Researcher: A phenylalanine in a surface loop of this target stands out, because a nanobody can build a greasy contact around it. The target is the conjugal transfer protein TrbF from an unclassified Brevundimonas, perhaps only one domain of it, and the binder is a 120-residue nanobody. Both are numbered sequentially along the chain shown, not by an antibody scheme.

Target sequence: EPNEAQISHALAGWVRDVRSKSIDPIVIRQNWLRAYDLLTPKAATFLNAWAQTHDPFVDVGREAVNVEILNVVRRSGRTFDLQWRETRFVNGQAAGAQRWRALITTTLQPPKTEAELLRNPLGLKIEDVSWTPDVA

Starting nanobody: QVQLQESGGGLVQAGGSLRLSCAASGSDIRLYRMGWYRQAPGKQRELLASITMFGKTKYADSVKDRFTISRDNAKNTVYLQINSLKPEDTAVYYCNSELYGETDPEYNYWGQGTQVTVSS

The predicted pose of the binder on its target:
């Protein structure tokens, strides 16, 4: 069973995978596949819906986003509060920064196959995600 | 590197339905935009439906209320449900895959096709 530090590390990594944007589409594809390995079907529905209007492949090579994790706090047994900063770059020049906040609900689903074990050895899954710009 | 095999075609009466399948091997279709095309004798191959890596679908106007594309990533398979079939839907139906976010035609793969014949 994963401890709180392992969960926090995995959630921070997940946020980096889906919220950062590399100039290299190979890296984007790898990050997003890794991110899906941590999702329940419910959370995958959320991420897919978001990606359909925030497609990470739009402006690839021209735009990049760096993610700095600011805070990860357990709010209740399975719910974590994450805060991070996104800095956007356009043609290599900083073009603004925005703070974000998410509530992420987790669950444990032990891997059932060898393939699942290799992709997600902790069995940690994201069940629910909500995020918003942190404007105050 | 991606091998696509269509199945599920056949002869069907007008008004009927078929479910076409496209089994992929050689690569994980989670990385790909998948599509269905058809080509009738003497006509150009036409795009019918596509589904992105993220599940966003698009349909040709001629089929949008009758056809439904879906994907099952666990089975590495894409489907086309084709309903309310008309004789003019008679064609060879092809599955297509494109690496998502990539424009190089080297990553664009086709199946061999499955025949759909609609009788009146």
């Amino acid at each position: 069973e994963p401890n709180e530090a392992q969960i926090s590390h995995a959630l921070a990594g997940w946020v980096r995978d889906v919220r950062s944007k590399s100039i290299d589409p190979i890296v984007i594809r790898q990050n997003w596949l890794r991110a899906y390995d941590l999702l329940t079907p419910k959370a995958a529905t959320f991420l897919n819906a978001w990606a359909q209007t925030h497609d990470p492949f739009v402006d690839v090579g021209r735009e990049a986003v760096n993610v700095e994790i600011l805070n990860v706090v357990r709010r209740s047994g399975r719910t974590f509060d994450l805060q991070w900063r996104e800095t956007r770059f356009v043609n290599g020049q900083a073009a603004g920064a925005q703070r974000w906040r998410a509530l992420i609900t987790t669950t444990l689903q032990p891997p059932k196959t060898e393939a699942e074990l290799l992709r997600n050895p902790l069995g940690l899954k994201i069940e629910d995600v909500s995020w918003t710009p942190d404007v105050a | 590197q991606v091998q696509l095999q269509e199945s599920g075609g056949g002869l069907v009466q007008a008004g009927g339905s078929l479910r076409l399948s496209c089994a992929a091997s050689g690569s994980d279709i989670r990385l790909y935009r998948m599509g269905w095309y058809r080509q009738a004798p003497g006509k150009q191959r036409e795009l019918l439906a596509s589904i992105t890596m993220f599940g966003k679908t698009k349909y040709a106007d001629s089929v949008k209320d009758r056809f439904t594309i879906s994907r099952d990533n666990a089975k590495n398979t894409v489907y086309l449900q084709i309903n309310s079939l008309k004789p003019e839907d008679t064609a060879v139906y092809y599955c297509n895959s494109e690496l998502y976010g990539e424009t190089d035609p080297e990553y664009n793969y086709w199946g061999q096709g499955t025949q759909v014949t609609v009788s009146s």

How does the starting design meet that phenylalanine?

Modeller: It is the target's F57, and the nanobody's F54 in CDR2 and Y100 in CDR3 both pack on it. F54 also packs on the target's W32, A51 and P56, and its backbone hydrogen-bonds to Q52. Nearby, K56 packs on Q52. In CDR1, R30 forms a salt bridge with the target's D37 and packs on L33, though it sits close to the like-charged R119, while L31 packs on R29 and L33. In CDR3, L99 packs on R29. The structures here are models, and every effect on binding is a prediction drawn from them, not a measurement.

Researcher: The starting design is the first reference. Take L99Y, in CDR3, where the leucine packs on the target's R29. What does tyrosine do there?

Modeller: The variant is predicted to bind far more weakly, so the reference stays as it is. The model can't place the new complex reliably, which leaves no new contacts to read. Tyrosine is larger and more polar than leucine, and that may suit this spot poorly.

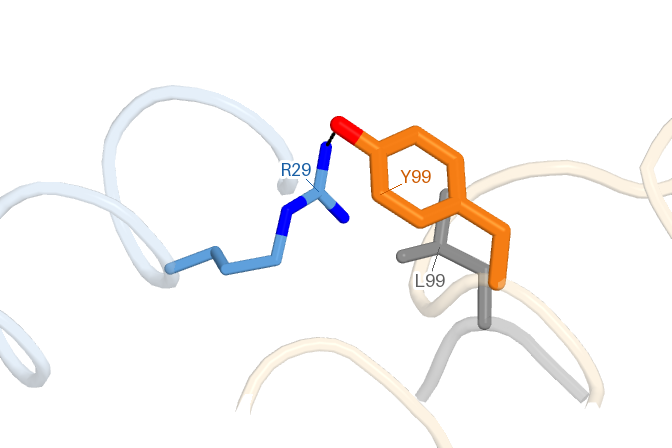
L99Y, with the old side chain in gray, the new one in orange and the target's R29 in blue. The close-ups each come from a single predicted structure, whose polar contacts are dashed; the description keeps to bonds found in a majority of the models.

Researcher: Next is the double variant L31F/Y100F. L31, in CDR1, packs on the target's R29 and L33. Y100, in CDR3, packs on D55 and F57, hydrogen-bonds to D55, and makes a backbone hydrogen bond to R29. What happens with phenylalanine at both?

Modeller: Together they are expected to reduce affinity sharply, and the reference is unchanged. Again the predicted pose is too uncertain to give contacts. One mutation adds bulk and the other removes a hydroxyl, but this variant can't say which matters.

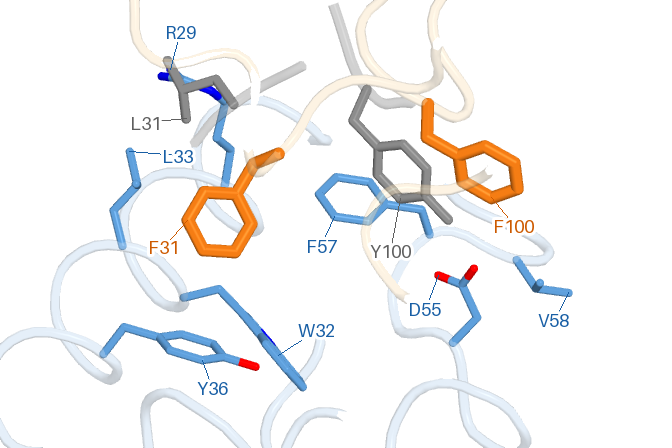
L31F and Y100F, shown with the target's R29, W32, L33, Y36, D55, F57 and V58.

Researcher: Then L31F alone separates them. The leucine's partners are still the target's R29 and L33. How does it fare?

Modeller: It is predicted to be severely damaging by itself, so leucine stays in the reference. No trustworthy placement emerges for F31. The likely issue is size: an aromatic ring is bulkier than leucine's side chain, and both are greasy.

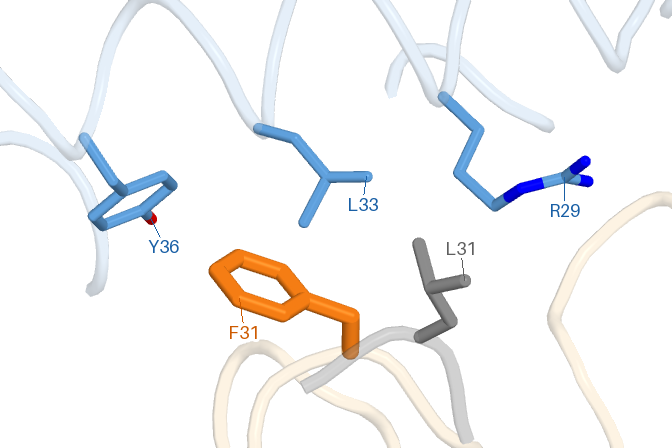
L31F beside the target's R29, L33 and Y36.

Researcher: One position earlier in CDR1, R30M replaces the arginine that pairs with the target's D37, packs on L33 and sits near R119. Methionine is long but uncharged. What is the effect?

Modeller: A large loss of affinity is expected, and R30 remains. The variant's interface isn't resolved with any confidence. Methionine can't form a salt bridge with D37, which probably outweighs any relief from removing a like charge near R119.

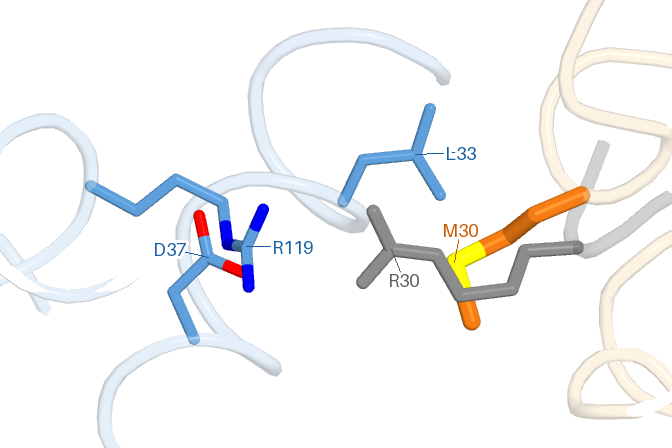
R30M with the target's L33, D37 and R119.

Researcher: G55H is in CDR2. The glycine has only a marginal contact with the target's Q52. Does a histidine change anything?

Modeller: Yes, it is expected to enhance affinity, and G55H joins the reference. H55 comes near the target's N48 as well as Q52, but only at the margin of contact. A polar ring beside two polar side chains is a reasonable match, although such slight contacts don't fully explain the gain.

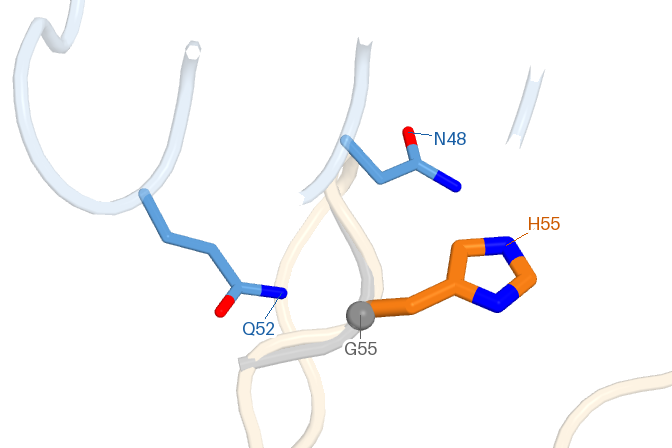
G55H near the target's N48 and Q52.

Researcher: With H55 in place, try Y100F alone. In the reference, Y100 still packs on the target's D55 and F57, hydrogen-bonds to D55 and bonds to R29 through its backbone. What does losing only the hydroxyl do?

Modeller: It is predicted to bind much more weakly than the reference, which keeps its tyrosine. The model commits to no clear pose. Since the ring is retained, the inference is that this position needs a polar group on its side chain.

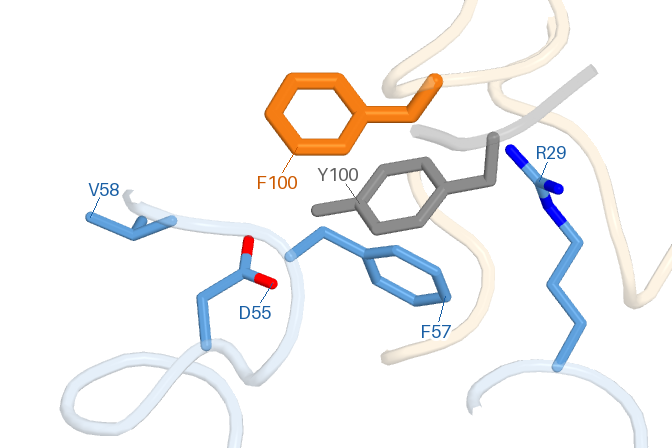
Y100F with the target's R29, D55, F57 and V58.

Researcher: F54Y makes the reverse change, adding a hydroxyl in CDR2. F54 packs on the target's W32, A51, P56 and F57, with a backbone hydrogen bond to Q52. Is the extra group accepted?

Modeller: No. The mutation is predicted to be highly damaging, and F54 stays. Its new contacts can't be read from so unsure a model. A polar hydroxyl probably fits badly among these mostly greasy neighbours.

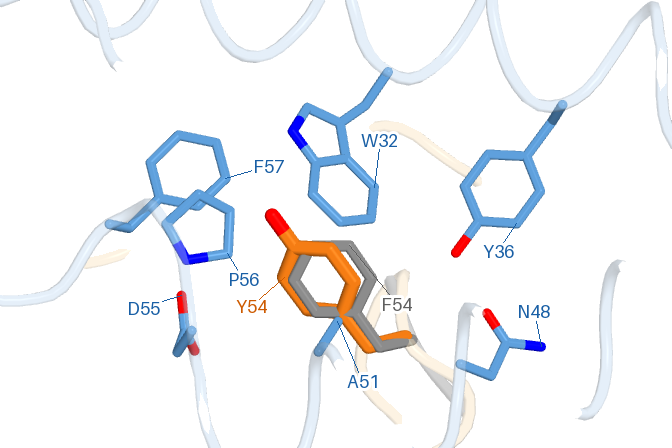
F54Y, laid onto the earlier design's pose, with the target's W32, Y36, N48, A51, D55, P56 and F57.

Researcher: Now K56R/G101E. K56, in CDR2, packs on the target's Q52. G101, in CDR3, is only loosely near P25, R29 and F57. One mutation keeps a positive charge and the other brings in a negative one. How does the pair do?

Modeller: The pair is expected to hurt affinity badly, so neither mutation is kept. The complex isn't modelled confidently enough to show what R56 or E101 touches. Replacing glycine with a larger, charged residue is the more drastic change, but nothing here isolates it from K56R.

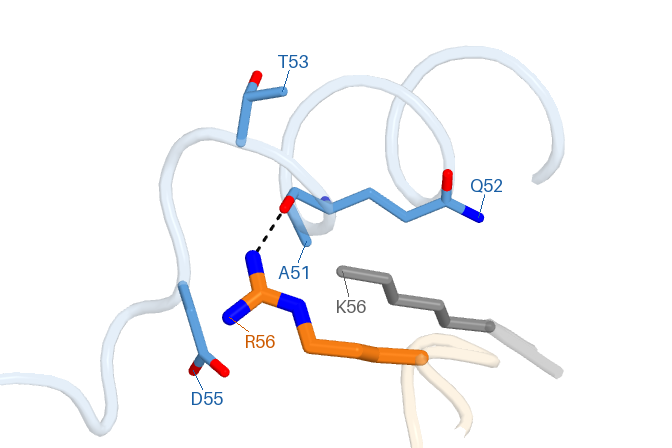
K56R with the target's A51, Q52, T53 and D55.

Researcher: L31F returns on the H55 background, joined by M53Q in CDR2. L31 packs on the target's R29 and L33, while M53 has only slight contact with W32 and F57. What does the combination give?

Modeller: It is predicted to bind far more weakly than the reference, which doesn't change. Neither new side chain has a dependable position. L31F was already costly alone in the starting design, so this result says little about M53Q.

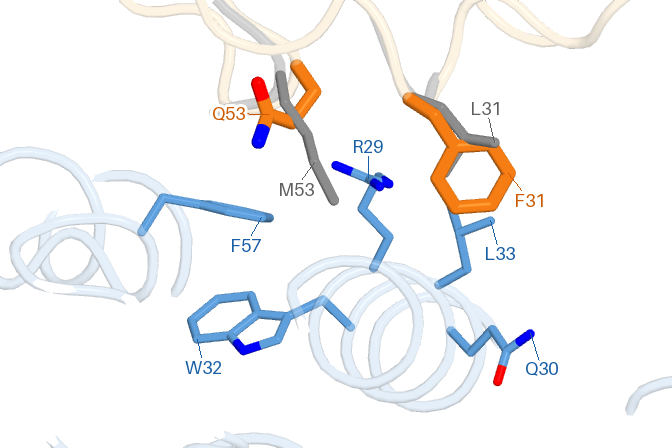
L31F and M53Q, laid onto the earlier design's pose, with the target's R29, Q30, W32, L33 and F57.

Researcher: What about L31I? It keeps a greasy side chain of the same size but branches it differently, against the same two target residues, R29 and L33.

Modeller: This one is expected to help, and L31I joins G55H in the reference. I31 packs on the same R29 and L33, and the nanobody's M53 now packs on the target's F57. The different branching may fit a little better, but the nearly unchanged contacts at position 31 don't prove it.

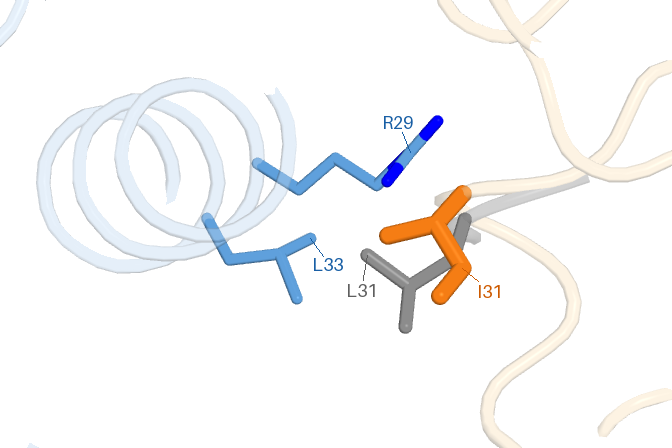
L31I against the target's R29 and L33.

Researcher: In that reference, F54Y/K56Q changes two CDR2 residues. F54 packs on the target's W32, A51, P56 and F57 and bonds to Q52 through its backbone, and K56 packs on Q52. What follows?

Modeller: The variant is predicted to be strongly damaging, so both original residues stay. No contacts can be assigned with confidence. F54Y alone was already harmful before L31I came in, and the added hydroxyl may be the trouble again. The share due to K56Q is unknown.

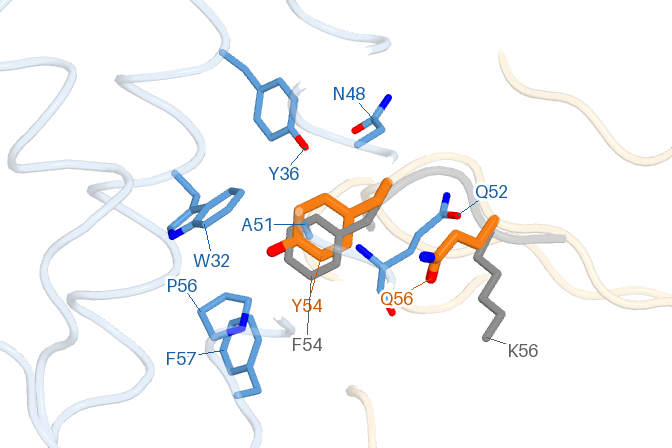
F54Y and K56Q, laid onto the earlier design's pose, with the target's W32, Y36, N48, A51, Q52, P56 and F57.

Researcher: Position 31 now holds isoleucine, packed on the target's R29 and L33. What does I31F do?

Modeller: It is expected to reduce affinity greatly, and I31 remains. This time the contacts are readable. F31 packs on the target's L33 and Y36 but no longer on R29. Elsewhere, R30 stops packing on L33 and M53 stops packing on F57. The larger ring seems to gain one neighbour while disturbing others.

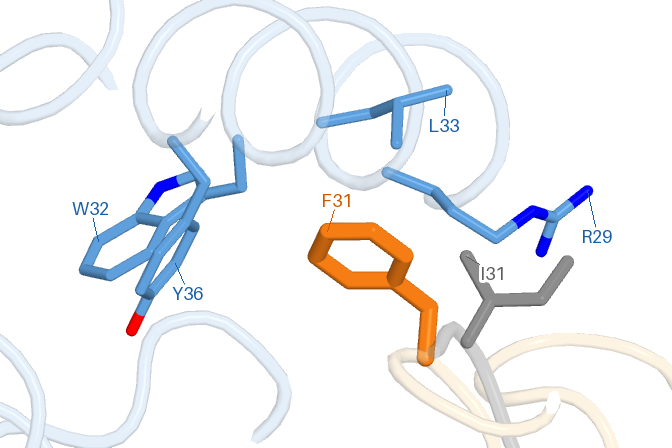
I31F with the target's R29, W32, L33 and Y36.

Researcher: K58N/Y100E pairs a CDR2 change with a CDR3 change. K58 has no steady contact with the target. Y100 packs on D55 and F57, hydrogen-bonds to D55 and makes its backbone bond to R29. Can an acid stand in for the tyrosine?

Modeller: The pair is predicted to be advantageous, and both mutations enter the reference beside L31I and G55H. E100 keeps the backbone bond to the target's R29 and the packing on F57, but both contacts with D55 are gone. N58 still has no steady contact, while F54 now packs on the target's Y36 too. A negative charge near R29 may help, though the two mutations aren't separated.

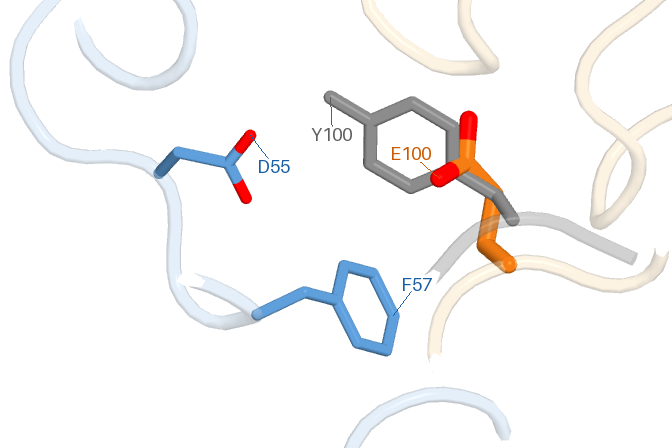
Y100E with the target's D55 and F57.

Researcher: T52S/E98R alters one residue in CDR2 and one in CDR3, neither in steady contact with the target. One change is subtle and the other reverses a charge. Does either matter?

Modeller: Together they are predicted to be tolerated, leaving affinity about level, so the reference is kept. S52 and R98 also lack steady contacts. F54 loses its packing on the target's Y36, without a clear change in the overall prediction. Distance from the target probably explains the small effect.

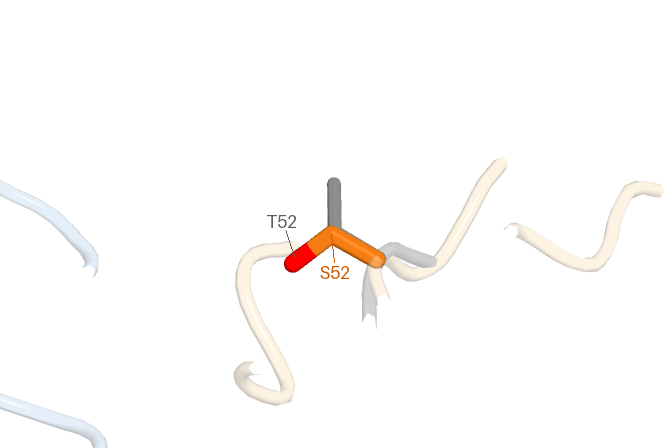
T52S, with no target residue close enough to be drawn.

Researcher: E98R/E106A removes two negative charges from CDR3, and neither glutamate has a steady target contact. Where does that leave affinity?

Modeller: Roughly where it was. The variant is expected neither to help nor to hurt, and the reference carries on unchanged. R98 and A106 make no steady contacts either, which fits positions that lie away from the interface.

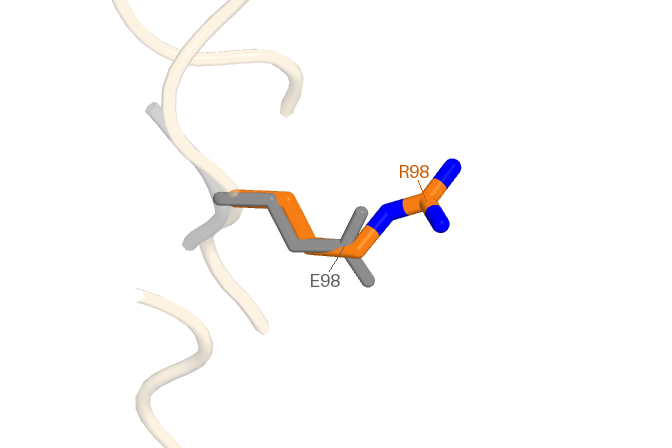
E98R, with no target residue near enough to be drawn.

Researcher: And E98R alone, still from a glutamate with no steady contact?

Modeller: It too is predicted to be tolerated, with no real difference from the reference, which keeps E98. R98 reaches no steady partner, and F54 again loses its packing on the target's Y36. Reversing a charge this far from the target seems to matter little.

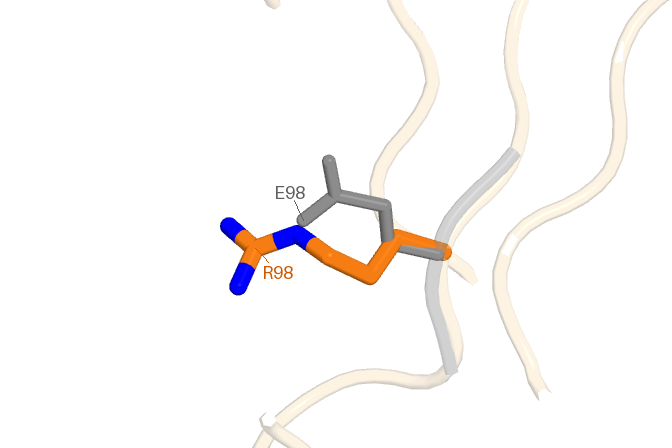
E98R alone, where no target residue lies close enough to be drawn.

Researcher: Which design stands as the best overall?

Modeller: The reference carrying L31I, G55H, K58N and Y100E. It is predicted to bind far more tightly than the starting design, and its modelled interface is confident.

Best design: QVQLQESGGGLVQAGGSLRLSCAASGSDIRIYRMGWYRQAPGKQRELLASITMFHKTNYADSVKDRFTISRDNAKNTVYLQINSLKPEDTAVYYCNSELEGETDPEYNYWGQGTQVTVSS

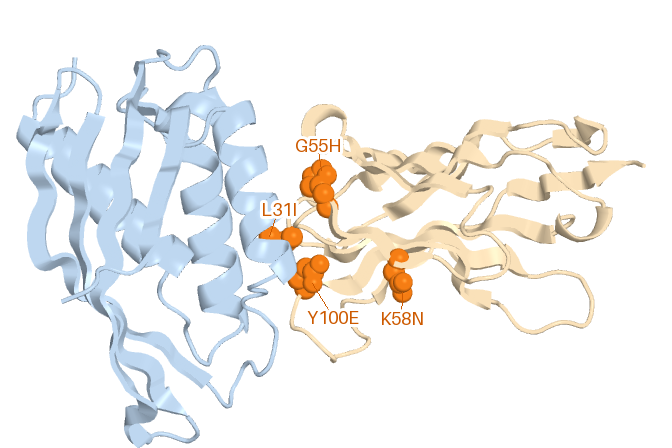
The whole complex, with the target in pale blue, the nanobody in pale orange and the side chains that differ from the start as orange spheres.

Researcher: So what does this target want from a binder?

Modeller: The predictions favor a greasy core with a few well-placed polar groups. At position 54 they favor phenylalanine, which packs among the target's W32, Y36, A51, P56 and F57. Tyrosine there is damaging alone and again when paired with K56Q. At position 31 they favor a compact greasy side chain against R29 and L33, with isoleucine ahead of leucine. Phenylalanine does badly there in every variant that includes it.

Researcher: And the charged and polar positions?

Modeller: Keep R30 for its salt bridge with the target's D37, since methionine is costly. At position 100, avoid phenylalanine. Tyrosine works and glutamate looks better, but glutamate is tested only alongside K58N, so its own share is uncertain. Histidine at 55 is favored over glycine, for reasons the contacts only partly show. Keep L99 against R29, as tyrosine there is predicted to be damaging.

Researcher: What remains open?

Modeller: K56 packs on the target's Q52, but its replacements appear only in losing pairs, so its importance isn't settled. The same doubt covers G101E and M53Q. Position 98 is a poor place to look for gains, because reversing its charge changes little, and T52S and E106A show no clear benefit in combination with it. The predictions favor spending changes where the nanobody meets the target, and keeping bulky rings away from position 31.